# Nanobody variants against a bacterial ArsR family transcriptional regulator

Target, an ArsR family transcriptional regulator: MPYTKLRAQTDRVARILKAVANARRLSILCELANGEQSVTELQEAIGISQSALSQHLARLRRDKLVVTRRDAQNIYYSIEANYLPDLLDSLDQLIAEGSGSGEMRNTA

Starting nanobody, numbered sequentially along the chain: QVQLVESGGGLVQPRGSLRLSCAASGFTVKKAIVSWYRQAPGKEREMVSTIFSEDGDTNYSDSVKGRFTISRDNAKNTVYLHMNSLKPEDTAVYYCNADYKGKDPWGQGTQVTVSS

Predicted starting complex, target first:
């Protein structure tokens, strides 16, 4: 049967997909795919208020998609779930196919 | 301008229930991230629950998960916090906060007291 592993864990996978199914949270995860970032760096990159960012980060922590590290007065976030970079890459490839920006060029 | 008004606080016995209301004016709650916070005497203000703009996704602190429910009534432009199975440690001033287009209004708070 195709997707045997997925079929066995649909509840868990659905919860993960629900956590990433938000434009702001997806953008945050894309920023963190490049490495650990401070809250200030994320706020600057995403362009939303500190309050909104804080609530989205709390939502991502709930499902253990991100983890914090505190260094003095700074809080840093990084991706915790090791499958997230591969998921983001797959989504990026799907979008590149649809937009044409990732298409192979042919030389005649 | 944008305002939030909390109501519904009071004195309740342990294992009792209360419903808090956060009525908004000057903006549409569906387009905002609306959160409940609480602050007990001598403690820092802590997040209790959040309802996100548009899709209505929610989040809860571990201390209230399974006991409290946040909901939104778009017709009344109001966000509710349904509190069940109340404990003395839930005693606090509860604040409503919204994030709407860079504005971040807070209500004045409503006292919840759970007698021991």
């Amino acid at each position: 049967m195709p997707y045997t592993k997925l079929r066995a864990q649909t509840d868990r996978v659905a919860r993960i997909l629900k956590a990433v199914a938000n434009a702001r949270r997806l953008s945050i995860l894309c920023e963190l795919a490049n490495g650990e970032q401070s809250v200030t760096e994320l706020q600057e990159a995403i362009g939303i208020s500190q309050s909104a960012l804080s609530q989205h980060l709390a939502r991502l922590r709930r499902d253990k998609l991100v983890v914090t590290r505190r260094d003095a007065q700074n809080i840093y976030y990084s991706i915790e779930a090791n499958y997230l970079p591969d998921l983001l890459d797959s989504l990026d490839q799907l979008i590149a196919e649809g937009s044409g920006s990732g298409e192979m060029r042919n030389t005649a | 301008q944008v305002q939030l008004v909390e109501s519904g606080g009071g004195l309740v016995q342990p294992r009792g229930s209360l419903r808090l209301s956060c009525a908004a004016s000057g903006f549409t709650v569906k387009k905002a991230i609306v959160s409940w916070y609480r602050q007990a005497p001598g403690k820092e203000r802590e997040m209790v629950s959040t309802i996100f703009s548009e899709d209505g996704d929610t989040n809860y602190s571990d201390s209230v998960k399974g006991r409290f429910t946040i909901s939104r009534d778009n017709a009344k432009n109001t966000v509710y916090l349904h509190m069940n199975s109340l404990k003395p440690e839930d005693t606090a001033v509860y604040y409503c906060n919204a994030d709407y287009k860079g504005k971040d209004p807070w209500g004045q708070g409503t006292q919840v007291t759970v007698s021991s």

All structures and outcomes below came from a structural model and remain predictions, unverified by measurement.

## E54D

Assessed E54D; the binder was predicted to perform like the starting design. In CDR2, E54 had no stable contact, whereas the shorter D54 hydrogen-bonded to target N22 and formed a salt bridge with target R25. Binder D55 and D57 gained bridges to target R59 and R62, respectively, but D57 lost target R25 and binder N59 left target R59. These exchanges may have cancelled out. The starting design remained the reference.

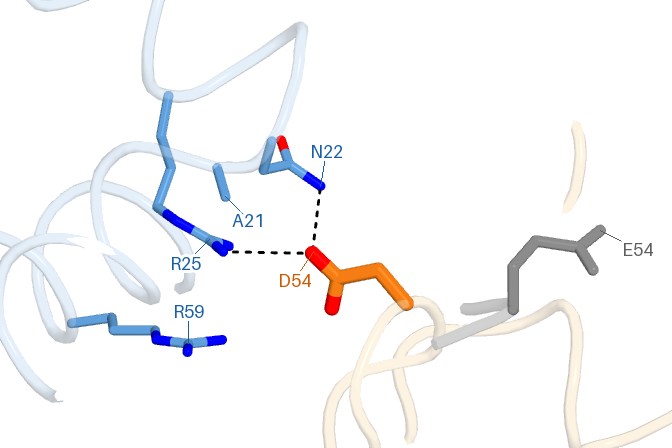
E54D near target N22, R25 and R59, with the old side chain gray, the new one orange and target residues blue. Here and below, any dashes link polar atoms that lie close in one sampled model; only those that persist from model to model count as bonds in the text.

## N59I

Note: N59I was expected to strengthen the complex. In CDR2, N59 had rested against target R59, while I59 lay against target R62, where a hydrophobic side chain may suit the arginine's aliphatic stem.

The pose also shifted. Binder E54 gained salt bridges to target R25 and R59, and binder D55 to target R59, while binder I33 left target A52 and binder D57 lost target R25. The benefit may have come partly from this rearrangement. N59I was carried forward.

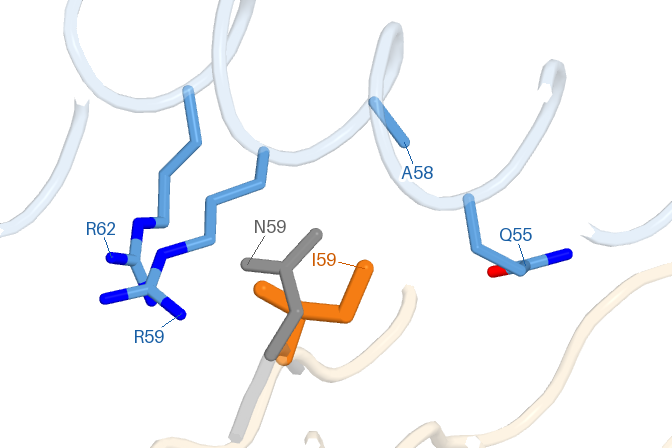
N59I beside target Q55, A58, R59 and R62.

## D57N and D104S

Binding was evaluated for D57N with D104S, which sharply hurt predicted binding. In the reference, D57 in CDR2 formed salt bridges with target R59 and R62, and D104 in CDR3 lay against target S49. The variant could not be placed reliably. Losing the charge beside the arginines was a plausible cause, but the mutations were not separated here. Both were dropped.

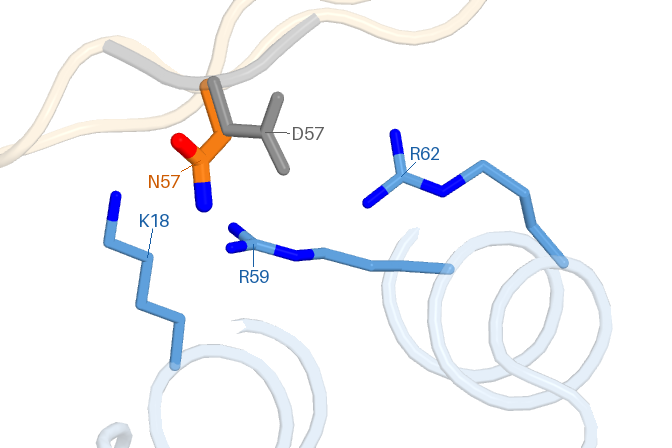
D57N, overlaid on the reference pose, with target K18, R59 and R62.

## T50D

Against the reference, T50D was predicted to leave the nanobody a much poorer binder. T50 in CDR2 had both hydrogen-bonded to and packed against target Q55, a neutral helix residue. No dependable pose emerged with aspartate, perhaps because it put a charge in an enclosed spot with no positive partner. T50 was kept.

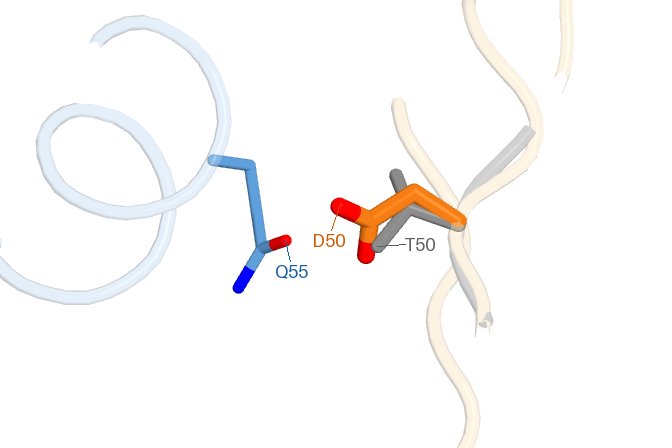
T50D, overlaid on the reference pose, with target Q55.

## D55E

According to the prediction, D55E made the binder far worse at holding the target. D55 in CDR2 had formed a salt bridge with target R59. Glutamate preserved the charge, yet the model found no convincing arrangement, suggesting that side-chain length or local loop geometry also mattered. The reference was unchanged.

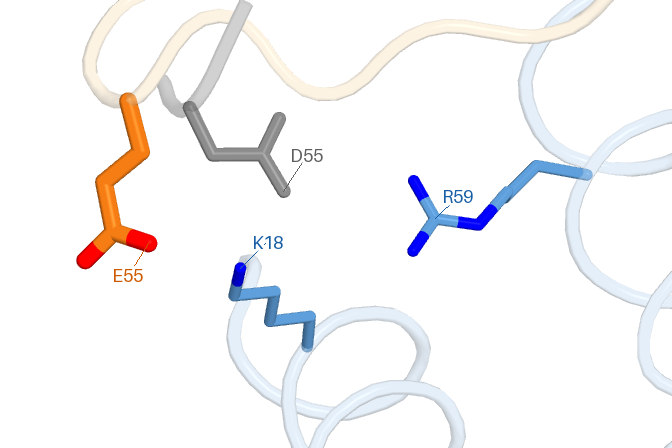
D55E near target K18 and R59.

## D57Q

Assessed D57Q; the binder fell far below the reference in the prediction, and its placement was uncertain. Glutamine is longer and neutral, so it could not reproduce the salt bridges from binder D57 to target R59 and R62. This single mutation supported the inference that the arginines favored an acid here. It was discarded.

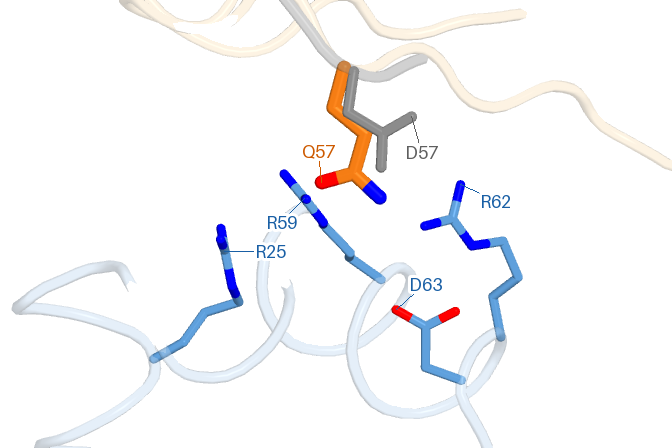
D57Q, overlaid on the reference pose, with target R25, R59, R62 and D63.

## F52L

Note: F52L was expected to weaken the complex severely. The ring of F52 in CDR2 had lain against target Q55 and R59, and the leucine variant had no trustworthy pose. A flat aromatic face can stack against amide and guanidinium groups, which a smaller, branched side chain probably could not match. F52 stayed.

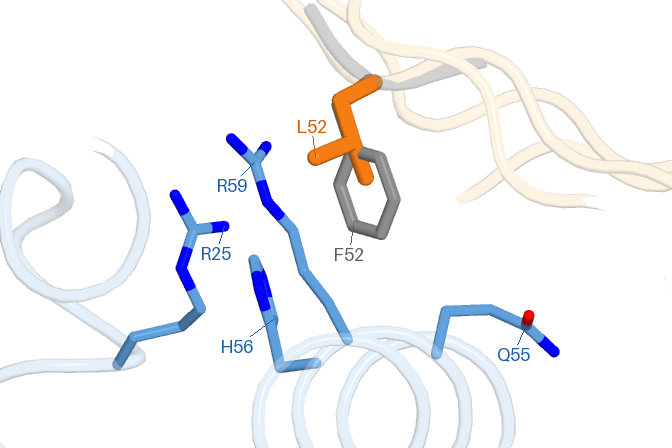
F52L, overlaid on the reference pose, with target R25, Q55, H56 and R59.

## D104N

Binding was evaluated for D104N, which neither helped nor hurt appreciably in the model. In CDR3, D104 had packed against S49 in a target loop, and N104 hydrogen-bonded to the same serine. A hydroxyl can partner either an acid or an amide, so the charge appeared dispensable. The mutation was not carried forward.

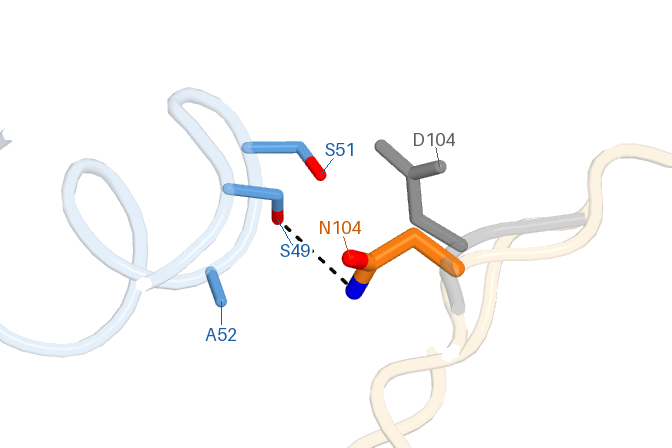
D104N near target S49, S51 and A52.

## D55Y

Against the reference, D55Y was predicted to leave the nanobody a far weaker binder, with no well-defined pose. Tyrosine removed the acid that had paired with target R59 and added bulk to CDR2. Taken with D55E, this suggested a need for a short acidic side chain. D55 was retained.

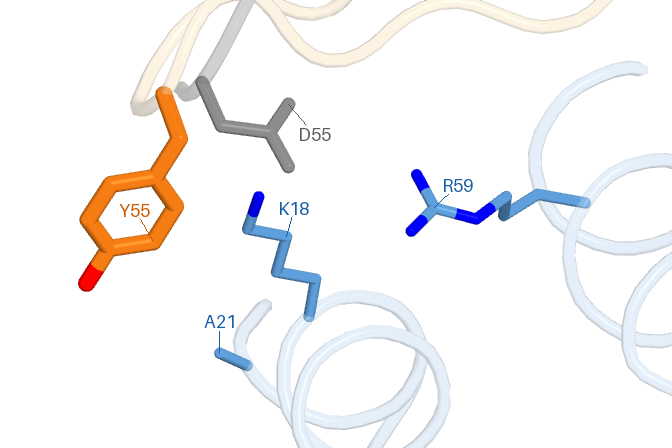
D55Y near target K18, A21 and R59.

## D99W

According to the prediction, D99W made the binder much worse at holding the target. D99 in CDR3 had sat against target A52, and the variant could not be positioned with confidence. The wide, rigid indole may have fitted poorly against this part of the helix. The mutation was dropped.

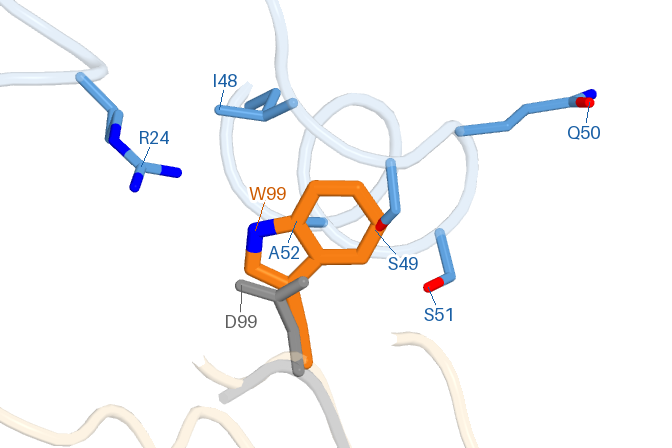
D99W, overlaid on the reference pose, with target R24, S49, S51 and A52.

## S35V and E54D

Assessed S35V with E54D; the binder was predicted to outperform the reference. In CDR1, S35 had only grazed target Q55, whereas V35 packed against it. In CDR2, D54 made no stable contact, giving up the salt bridges of E54 to target R25 and R59. Binder Y37, in the framework, also lost its hydrogen bond to target Q55.

Better filling by valine was a plausible explanation. However, S35V was never tested alone, and E54D had been neutral only in a different background, so neither could take the credit. Both were carried forward.

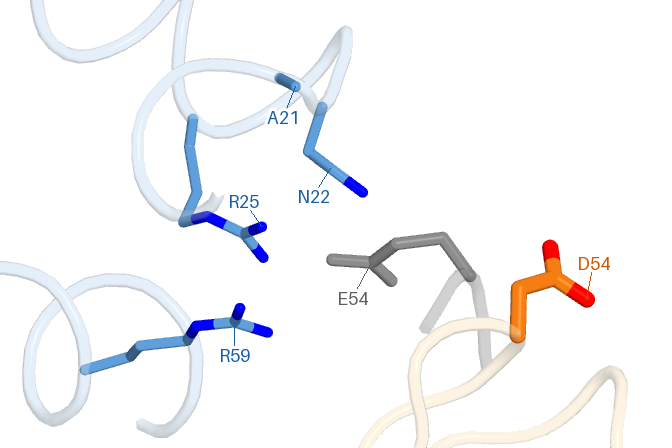
E54D near target A21, N22, R25 and R59.

## D57Y and N97D

Note: D57Y with N97D was expected to weaken the complex greatly. Binder D57 had bridged to target R59 and R62, despite the like charge of target D63 nearby, while N97 in CDR3 made only marginal contact with target S51. No reliable pose was obtained. The result matched the other replacements of D57, although the new charge at binder position 97 might have contributed. Neither mutation was kept.

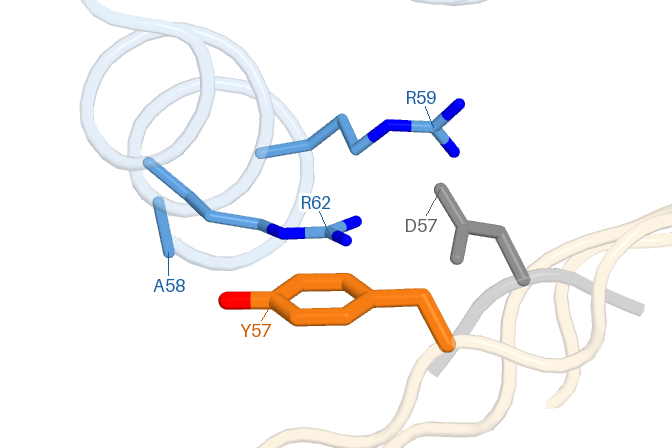
D57Y beside target A58, R59 and R62.

## I33M

Binding was evaluated for I33M, which helped predicted binding. In CDR1, I33 had packed against target Q55 and H56, and M33 kept those contacts while also reaching target A52. The longer, flexible side chain probably followed the helix surface more closely. The gain came despite binder V35 losing its packing against target Q55 and binder D99 losing its hydrogen bond to target S49. This variant became the reference.

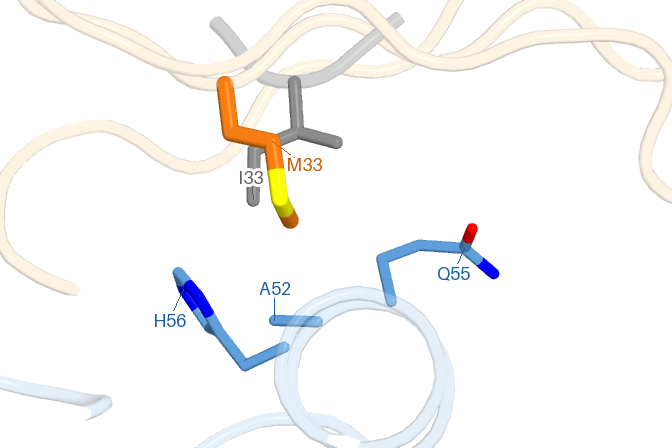
I33M beside target A52, Q55 and H56.

## T50N

Against the reference, T50N was predicted to leave binding essentially unchanged. N50 kept the hydrogen bond to target Q55 but lost threonine's packing. Binder V35 and M47 now packed against that glutamine, perhaps compensating, and binder D54 bridged to target R25. Since asparagine resembles aspartate in size, the contrast with T50D pointed to charge as the earlier problem. T50 was retained.

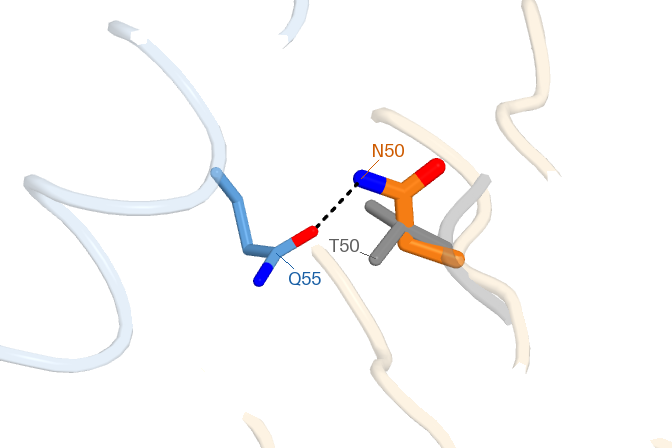
T50N beside target Q55.

## M33A

According to the prediction, M33A made the binder far worse at holding the target. Methionine had covered target A52, Q55 and H56, whereas alanine scarcely reached Q55. Binder V35 gained packing against target Q55, and binder D54 gained a hydrogen bond to target N22 and a salt bridge to target R25. These apparently could not replace the lost hydrophobic coverage. M33 stayed.

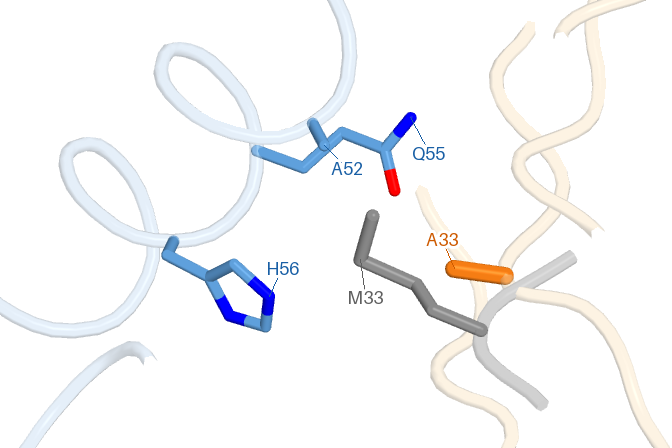
M33A beside target A52, Q55 and H56.

## D99Y and K101E

Assessed D99Y with K101E; the binder's predicted performance was about level with the reference. In CDR3, Y99 packed against target A52 as D99 had. K101 had only brushed target R24, and E101 formed no lasting contact despite its complementary charge. Binder V35 regained packing against target Q55.

Tyrosine was tolerated in this pairing, so the D99W result did not reflect a general exclusion of aromatic rings. The contacts did not explain the difference. Neither mutation was adopted.

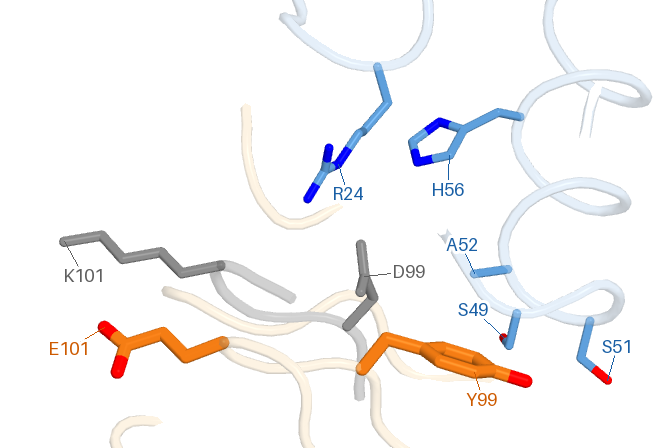
D99Y and K101E with target R24, S49, S51, A52 and H56.

## Final design

The best design overall carried I33M, S35V, E54D and N59I. It was predicted to bind far better than the starting nanobody, with moderate confidence in the modelled interface.

Final sequence: QVQLVESGGGLVQPRGSLRLSCAASGFTVKKAMVVWYRQAPGKEREMVSTIFSDDGDTIYSDSVKGRFTISRDNAKNTVYLHMNSLKPEDTAVYYCNADYKGKDPWGQGTQVTVSS

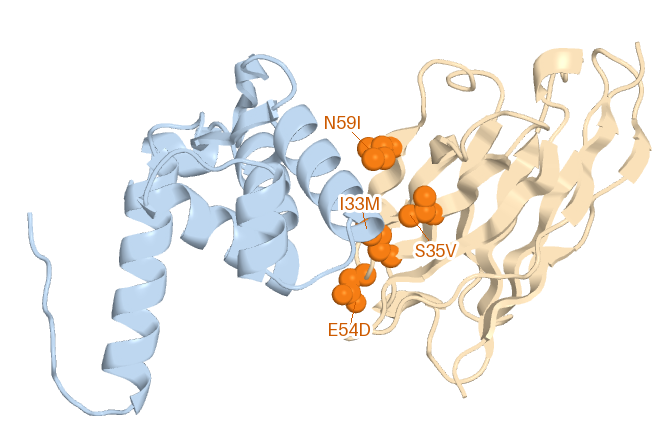
The final complex, with the target pale blue, the binder pale orange and side chains that differ from the start as orange spheres.

## What this target wants from a binder

The predictions favored close coverage of the helical surface formed by target A52, Q55, H56 and R59. At binder position 33, methionine did better than isoleucine, and alanine did far worse. Binder position 52 favored phenylalanine over leucine, and position 50 accepted a neutral hydrogen-bonding partner for target Q55, either threonine or asparagine.

Target R59 and R62 favored aspartates in CDR2, with binder D55 pairing with the former and binder D57 with both. Binder I59 added hydrophobic packing against target R62, which also hydrogen-bonded to the backbone of binder T58. Binder V35 and D54 were favored as a pair, though neither held a steady contact in the final model.

At the polar edge, binder Y37 and N97 hydrogen-bonded to target S51, and binder D104 to target S49, where asparagine served about as well. Extra contacts with target N22 and R25 did not by themselves signal improvement.

The predictions argued against replacing binder D55 or D57, shrinking the side chains at binder positions 33 or 52, or placing an acid at position 50 or tryptophan at position 99.